The target is an ATP-cone domain-containing protein from the Microgenomates group, and the sequence used here may be a single domain of it. The site consists of two helical stretches, the loop between them and the target's N-terminal segment.

Target sequence: MVKDPPSRKATEGKEGGEKMADLQVQKKDGRLEAFDRSKILNGLIKSGASATEAESVTSQVENWASTAAVNNVIKTADIRTKVLELLRSVNPTVTASFEAYRKPV

Starting nanobody (VHH): QVQLQESGGGLVQAGGSLRLSCAASGSISSTLYSGWYRQAPGKLRELVAAILSNGDTDYADSVKGRFTISRDNAKNTVYLQMNSLKAEDTAVYYCNALVPEGPGVRYYWGQGTQVTVSS

Here is the predicted structure of the unmutated complex.
């Protein structure tokens, strides 16, 4: 149940248990949402990253977020900054595309 | 909701081949990303192969040239053809899919199928 059944688990999260399931993202308006790696992966794919690039960056952000969070909360702006940092070392063209996107939703 | 079920695992001699299937409970034509991952005992789960909605594929370096991912939308199934298997390919293999859901996306995982390569 609750814990995120990353199925056989999270693997990279490294957490001994359900702790990752509680990681929350604070949006610009202060609202909290559960951390959802699929949004990061999707954004990278839409920006032109290859699947292995997108998965690598997503996993690194996920691992970083679990240690950077304060009381299991991390800000969405900090996640975006970390994604850009990792992307610049991987693919500058994808980085530019990622920076330019503003989600219409 | 989408449910994914892997099949096709088993015991095979080194050098042999297996084909894994990941059957989905609904249409996969809208899937943004489908991947095969594996996890060996004591190791973290790693990406093996992925196929994007536009058909582009990508592979981990350790399997390039030996494994091929493909998708059959009519059967709602993603496959992993594994050739020239090595002992280090022994792992539980999991499929996943990233699927649009409302204004967002959602990740679904299968339960895994064991592949054991004997030397």
């Amino acid at each position: 149940m609750v814990k995120d059944p990353p199925s056989r688990k999270a693997t990279e999260g490294k957490e001994g248990g359900e702790k990752m399931a509680d990681l929350q993202v604070q949006k610009k308006d202060g609202r909290l949402e559960a951390f959802d790696r699929s949004k990061i992966l999707n954004g990278l794919i839409k920006s032109g990253a290859s699947a292995t690039e997108a998965e690598s960056v997503t996993s690194q952000v996920e691992n970083w977020a679990s240690t950077a969070a304060v009381n299991n909360v991390i800000k969405t702006a900090d996640i975006r900054t970390k994604v850009l940092e990792l992307l610049r070392s991987v693919n500058p063209t994808v980085t530019a595309s990622f920076e330019a996107y503003r989600k219409p939703v | 909701q989408v449910q994914l079920q892997e099949s096709g695992g088993g015991l095979v001699q080194a050098g042999g081949s297996l084909r894994l299937s990941c059957a989905a409970s609904g249409s996969i034509s809208s899937t943004l990303y489908s991947g095969w991952y594996r996890q060996a005992p004591g190791k973290l789960r790693e990406l093996v192969a992925a196929i994007l909605s536009n058909g582009d594929t990508d592979y981990a370096d350790s399997v390039k040239g030996r494994f091929t991912i493909s998708r059959d939308n009519a059967k709602n199934t993603v496959y992993l053809q594994m050739n020239s298997l090595k002992a280090e390919d022994t792992a539980v293999y999991y499929c996943n899919a990233l699927v649009p859901e409302g204004p967002g996306v959602r990740y679904y995982w299968g339960q895994g199928t064991q592949v054991t390569v004997s030397s």

Residues are numbered sequentially along each chain, not by an antibody scheme, and all mutations are in the binder. Every structure and every effect on binding described here was computed, and none was measured.

In the starting model, the binder's CDR3 lay against target Arg37, Ser38, Leu41 and Asn42. CDR1 and CDR2 covered target Ile45 and the turn from Ser50 to Thr52, while framework Tyr37 hydrogen-bonded to target Glu55. Each variant was built on the best design so far and compared with it.

The first variant was p.Leu32Ser/p.Tyr33Lys/p.Tyr107Arg. Leu32 had grazed target Asn42, Tyr33 had rested on Leu41, Ile45 and Ala51, and Tyr107 had hydrogen-bonded to Arg37 while touching Ser38 and Leu41. Predicted binding was greatly reduced, and no reliable binding mode emerged. Lysine on a nonpolar patch and arginine beside target Arg37 are both plausible causes.

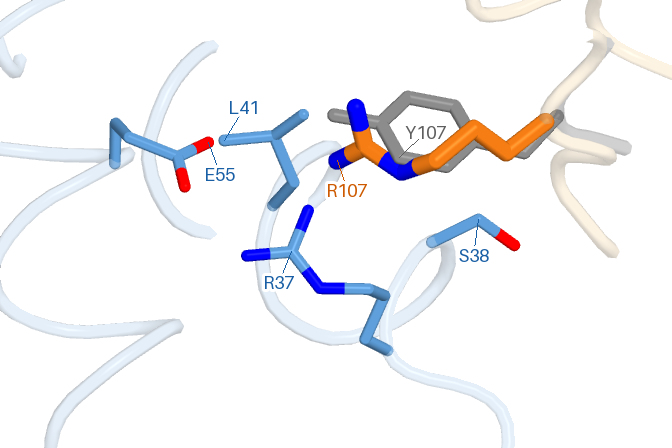
The p.Tyr107Arg mutation, overlaid on the earlier pose near target Arg37, Ser38 and Leu41, with the old side chain gray, the new one orange and target residues blue. Here and below, any dashes link polar atoms that lie close in one sampled model; the discussion ignores those that don't recur across predictions.

In p.Tyr33Leu/p.Leu98Ile, the same CDR1 tyrosine was replaced along with Leu98, which had leaned on target Ser38 and Asn42. The pair was computed to be strongly unfavorable, leaving the binder's placement uncertain. Both new residues were hydrophobic, so shape may have mattered at one or both positions.

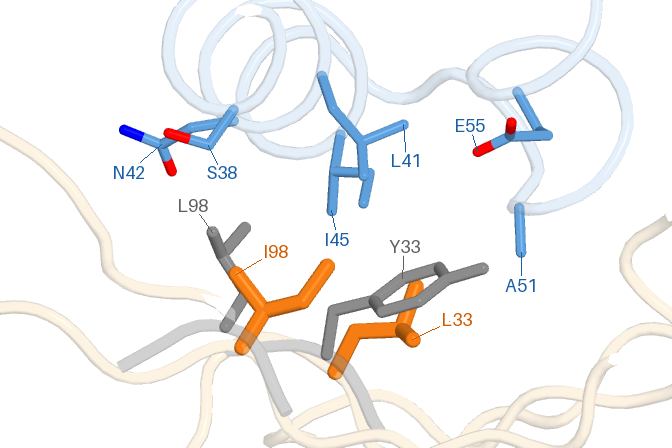
The p.Tyr33Leu/p.Leu98Ile mutations with target Ser38, Leu41, Asn42, Ile45 and Ala51.

The variant p.Tyr33Ser/p.Leu98Gln put polar residues at those two positions, which together had covered the target helix from Ser38 to Ile45. The predicted effect was strongly negative, again without a trustworthy complex. Loss of nonpolar packing was a likely contributor.

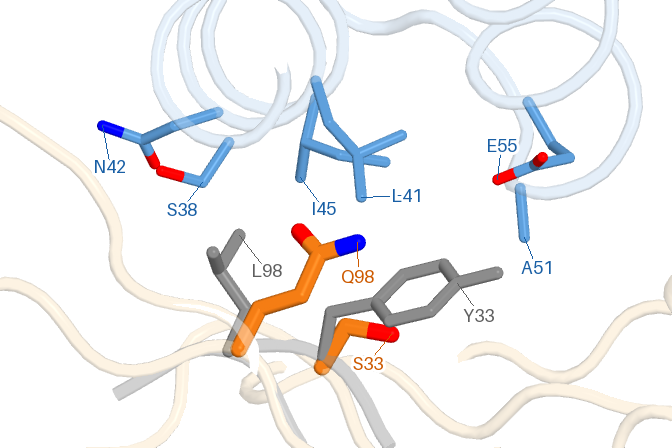
The p.Tyr33Ser/p.Leu98Gln mutations overlaid on the earlier pose, near target Ser38, Leu41, Asn42 and Ile45.

Next came p.Tyr33Lys/p.Asp58Gln/p.Arg106Lys. Tyr33 had covered the nonpolar patch, and Arg106 had made no lasting contact. Asp58, in CDR2, had hydrogen-bonded to target Ser50 and Thr52 and to the backbone of Ala51 and Thr52. The combination was predicted to be very harmful, and no dependable pose was found. Two well-connected residues had changed at once, so either could have been responsible.

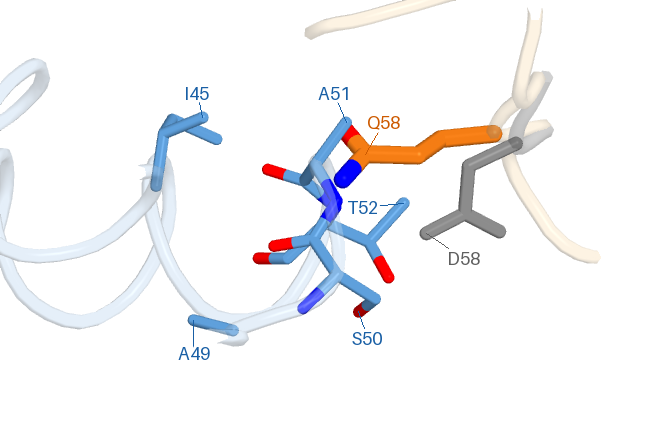
The p.Asp58Gln mutation overlaid on the earlier pose, beside target Ser50, Ala51 and Thr52.

The single mutation p.Tyr107Asn removed the ring that had lain against target Arg37, Ser38 and Leu41. Predicted binding was improved, and this became the best design so far. Asn107 touched only Ser38, but the binder shifted, bringing its Leu47 and Asp58 against target Ala51. The smaller residue may have let the rest of the interface settle better.

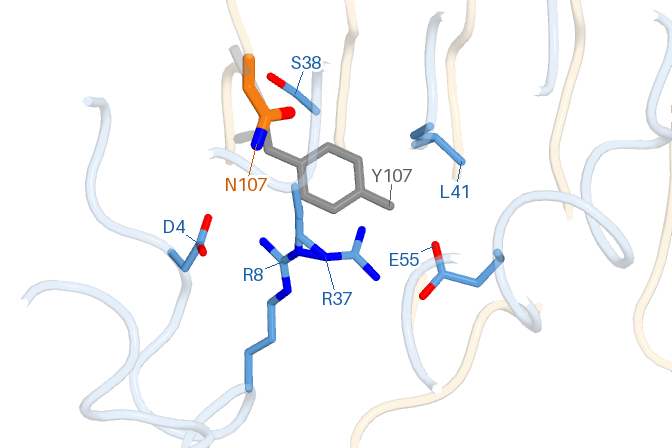
The p.Tyr107Asn mutation with target Arg37, Ser38 and Leu41.

On that background, p.Asp58Gln alone changed the residue bonded to the target's Ser50 to Thr52 turn. It was computed to be highly unfavorable, with no credible complex. A short carboxylate is well suited to accepting hydrogen bonds from hydroxyls and backbone amides at the start of a helix, and the longer, neutral glutamine probably could not reproduce that arrangement.

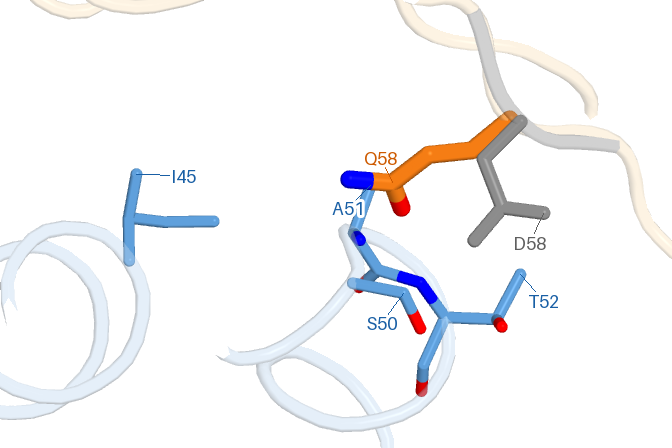
The p.Asp58Gln mutation overlaid on the earlier pose, facing target Ser50, Ala51 and Thr52.

In p.Val105Ala/p.Arg106Lys, the valine had touched target Ser38 and Asn42, while the arginine had no steady partner. The predicted effect was negative. Ala105 kept Asn42 and formed a backbone hydrogen bond to Ser38, which Lys106 just brushed. Binder Tyr33 and Asp58 both lost their packing on target Ala51, which may have contributed.

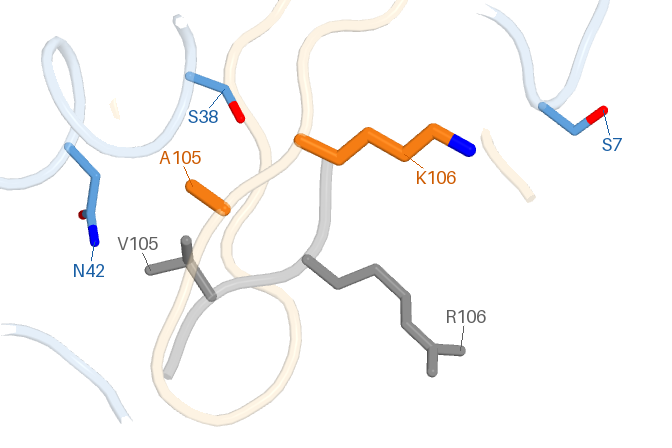
The p.Val105Ala/p.Arg106Lys mutations with target Ser38 and Asn42.

The variant p.Val105Ala/p.Asn107Glu paired the same valine mutation with replacement of the asparagine resting on target Ser38. It was predicted to be helpful, and both mutations were carried forward. Glu107 formed a salt bridge with target Arg37, Ala105 stayed on Asn42, and in the shifted pose binder Tyr33 left Leu41. The new charge pair was an attractive explanation, although the glutamate was not tested alone.

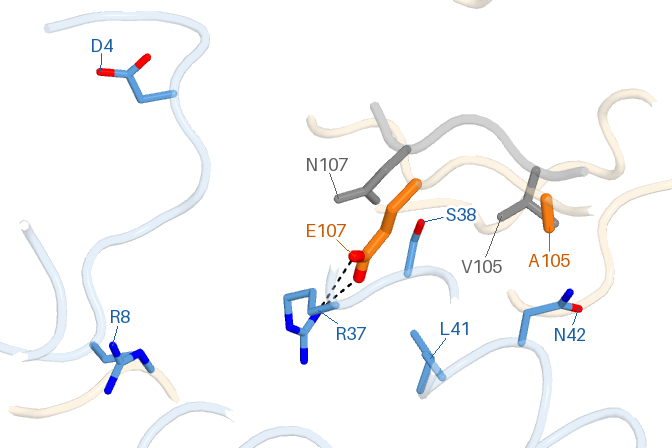
The p.Val105Ala/p.Asn107Glu mutations with target Arg37, Ser38, Leu41 and Asn42.

With p.Leu98Phe, an aromatic ring replaced a leucine that now sat on target Leu41 and Asn42. Predicted binding was sharply reduced, and the binder could not be placed with confidence. The rigid ring may have fitted poorly against the helix.

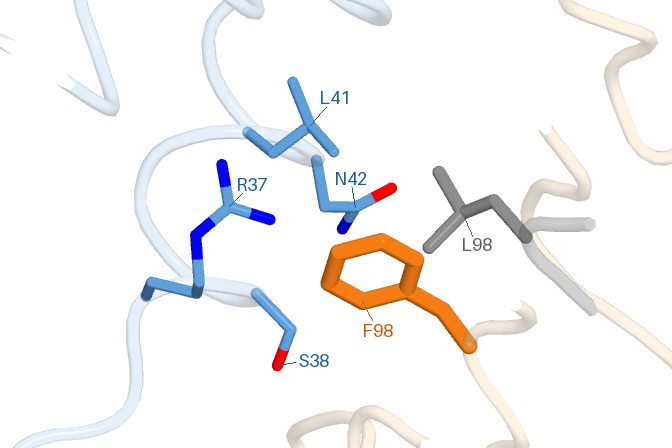
The p.Leu98Phe mutation with target Arg37, Ser38, Leu41 and Asn42.

The variant p.Tyr33Met/p.Pro103Asp/p.Gly104Asp changed two loops. Tyr33 had covered target Ile45 and Ala51, while Pro103 and Gly104 had only skimmed Lys46 and Asn42, respectively. The set was computed to be favorable and became the best design so far. Met33 touched Ala51, the Asp103 backbone hydrogen-bonded to Asn42 and Lys46, and Asp104 made a salt bridge with Lys39. Binder Arg106 and Tyr108 also reached target Val2, and Leu44 reached Ala10. Acidic residues plausibly suited this lysine-bearing helix, but the gain could not be assigned to one mutation.

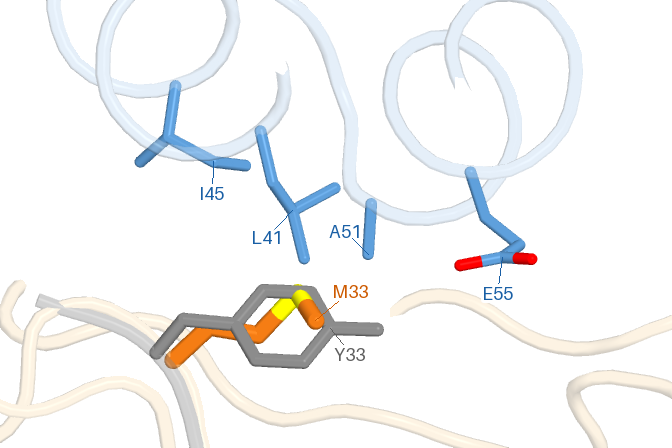
The p.Tyr33Met mutation with target Leu41, Ile45 and Ala51.

Then p.Leu98Tyr replaced the leucine, which in this design contacted target Ser38 and Leu41. The predicted effect was negative. Tyr98 kept both contacts and hydrogen-bonded to Arg37, but binder Leu32 moved from target Lys46 to Asn42 and Ile45, and some framework contacts were lost. As with phenylalanine, accommodating a ring may have been costly.

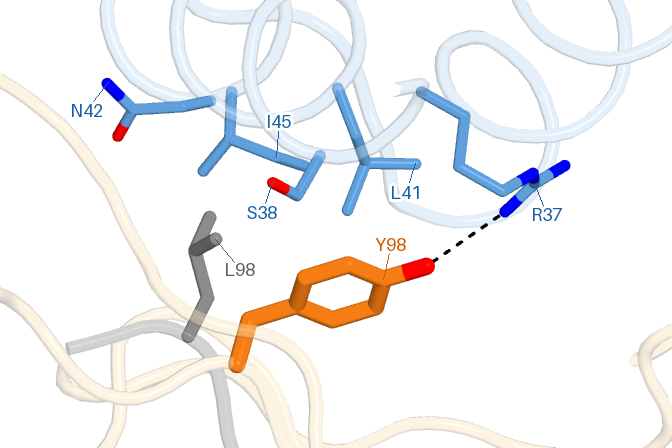
The p.Leu98Tyr mutation with target Arg37, Ser38 and Leu41.

The mutation p.Arg106Lys exchanged the arginine lying on target Val2 for another basic residue. Predicted binding was essentially unchanged, and the arginine was kept. Lys106 only grazed Ser38, while binder Leu44 and Arg45 let go of target Ala10 and Pro6. These N-terminal contacts therefore seemed to contribute little.

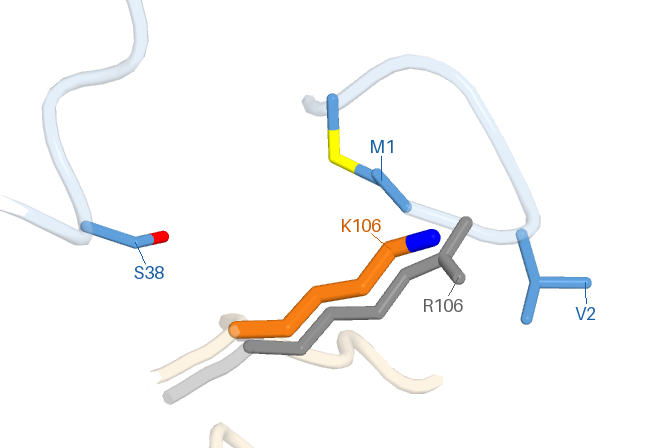
The p.Arg106Lys mutation with target Met1, Val2 and Ser38.

In p.Leu98Tyr/p.Arg106Asn, the leucine on target Ser38 and Leu41 and the arginine on Val2 changed together. This was predicted to be very harmful. Tyr98 again bonded to Arg37, Asn106 found no stable partner, and the pose shifted. The drop appeared larger than with tyrosine alone, suggesting that asparagine added a cost in this setting.

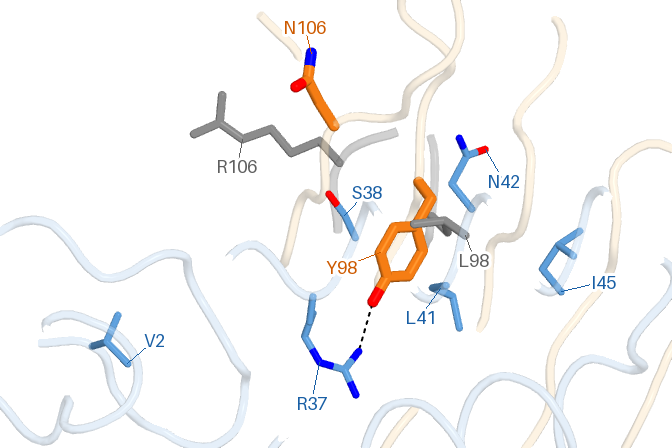
The p.Leu98Tyr/p.Arg106Asn mutations with target Val2, Arg37, Ser38 and Leu41.

The variant p.Asp104Ser/p.Glu107Asp/p.Tyr108Phe altered the salt-bridge partners of target Lys39 and Arg37, plus a tyrosine touching Val2. Predicted binding was much reduced. Ser104 merely rested on Lys39, Asp107 made only glancing contacts, and Phe108 had no steady one. Losing both salt bridges was the likely cause, with aspartate apparently too short to pair with Arg37.

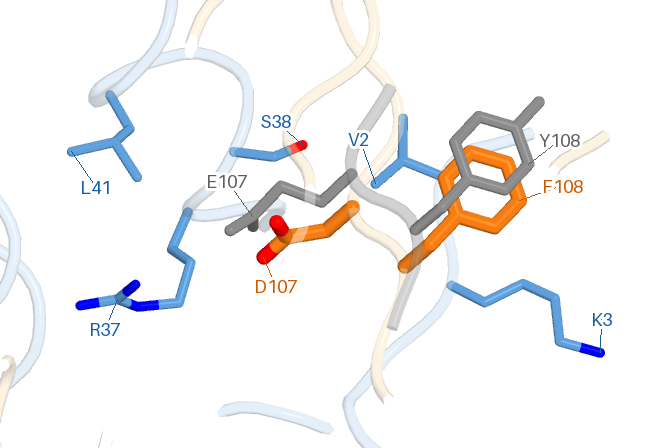
The p.Glu107Asp/p.Tyr108Phe mutations with target Val2, Lys3, Arg37, Ser38 and Leu41.

With p.Arg106Lys/p.Glu107Ile, the binder gave up the arginine on target Val2 and the glutamate that paired with Arg37 and touched Ser38 and Leu41. The result was computed to be unfavorable. Ile107 contacted only Ser38, which Lys106 barely reached. Since the lysine alone had been neutral, the loss pointed to position 107 and probably to its missing salt bridge.

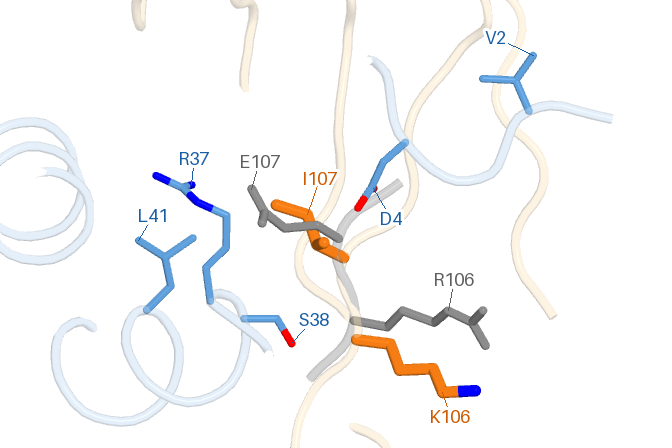
The p.Arg106Lys/p.Glu107Ile mutations with target Val2, Arg37, Ser38 and Leu41.

In p.Ser29Thr/p.Leu32Ile/p.Arg106Lys, Ser29 had no regular partner, Leu32 had lain on target Lys46, and Arg106 on Val2. The set was predicted to be harmless but offered no gain, and it was not kept. Thr29 stayed clear of the target, Ile32 moved to Ile45, and Lys106 brushed Ser38. These conservative exchanges seemed to trade one minor contact for another.

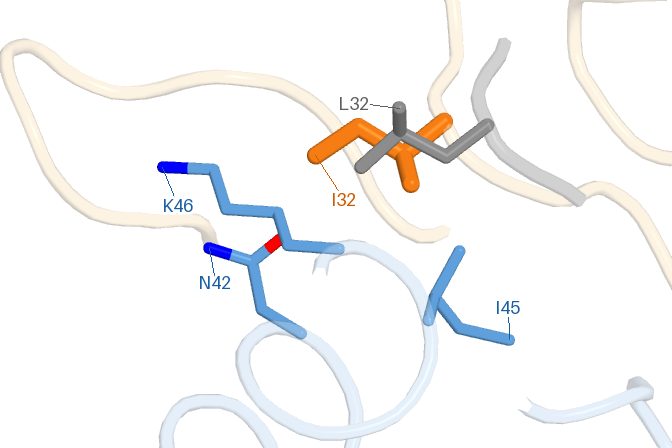
The p.Leu32Ile mutation with target Asn42, Ile45 and Lys46.

The mutation p.Asp56Thr changed a CDR2 residue that had made no consistent contact with the target. The predicted effect was neutral, and aspartate remained. Thr56 made no steady contact either, which probably explained the tolerance.

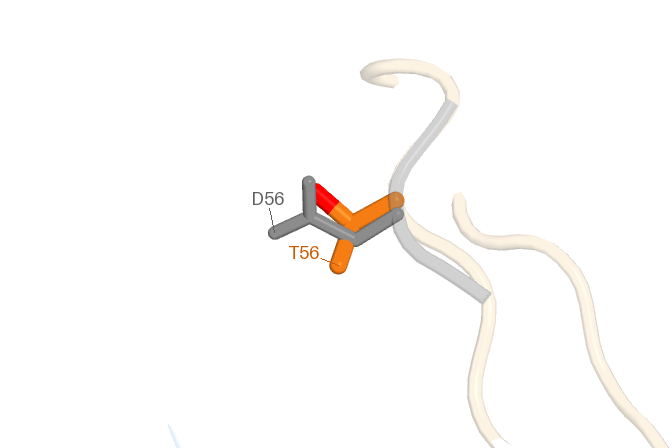
The p.Asp56Thr mutation, with no target residue close enough to be drawn.

With p.Leu32Tyr, a ring replaced the CDR1 leucine on target Lys46. Predicted binding was about the same, so leucine stayed. Tyr32 touched both Asn42 and Lys46, and binder Met33 gained Ile45. Of the binder's backbone hydrogen bonds, Glu107 gained one to Ser38, while Ala105 lost one to Ser38 and Asp103 one to Asn42. The gains and losses may have canceled.

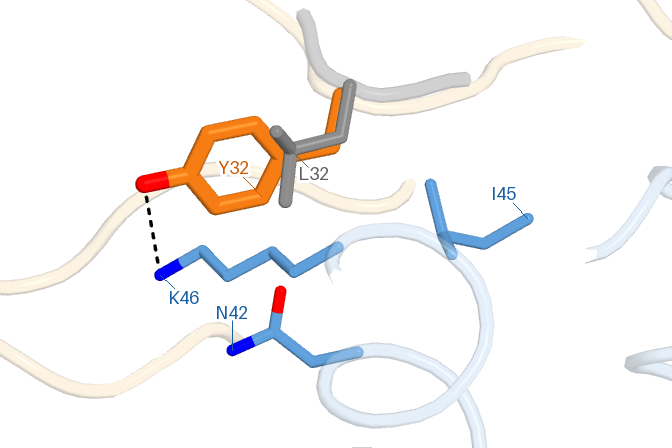
The p.Leu32Tyr mutation with target Asn42, Ile45 and Lys46.

The best design overall was p.Tyr33Met/p.Pro103Asp/p.Gly104Asp/p.Val105Ala/p.Tyr107Glu relative to the start. Its predicted binding was greatly improved, and its interface was modelled with confidence.

Final sequence: QVQLQESGGGLVQAGGSLRLSCAASGSISSTLMSGWYRQAPGKLRELVAAILSNGDTDYADSVKGRFTISRDNAKNTVYLQMNSLKAEDTAVYYCNALVPEGDDAREYWGQGTQVTVSS

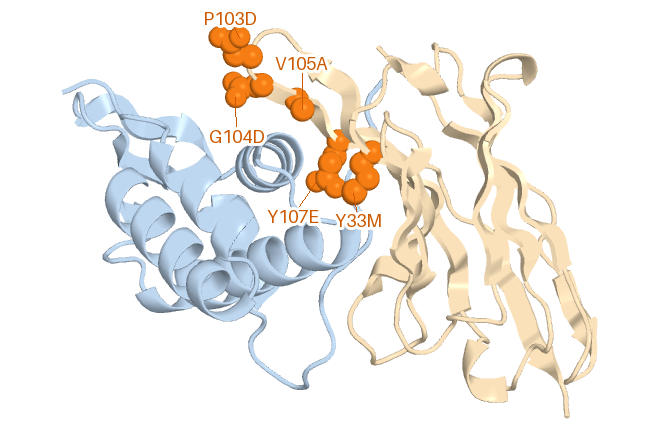
The whole final complex, with the target pale blue, the binder pale orange and the side chains that differ from the start as orange spheres.

Taken together, the predictions favored a binder with Asp58 on the target's Ser50 to Thr52 turn and an aliphatic Leu98 against the helix at Leu41. They also favored an acidic CDR3, with Glu107 reaching target Arg37, Asp104 paired with Lys39, and the backbone of Asp103 and Ala105 bonded along that helix. Binder Met33, Leu47 and Leu52 supplied nonpolar cover around target Ile45 and Ala51, and Tyr37 bonded to Glu55, although positions 37, 47 and 52 were never varied.

Conservative changes at binder positions 29, 32 and 106 were tolerated in the best design, as were Tyr32 and Thr56. The predictions argued against glutamine at 58, aromatic rings at 98 and giving up the salt bridge at 107. Lysine, serine or leucine at 33 and arginine at 107 also appeared only in poorly predicted variants, but always alongside other mutations, so they were suspects rather than established causes.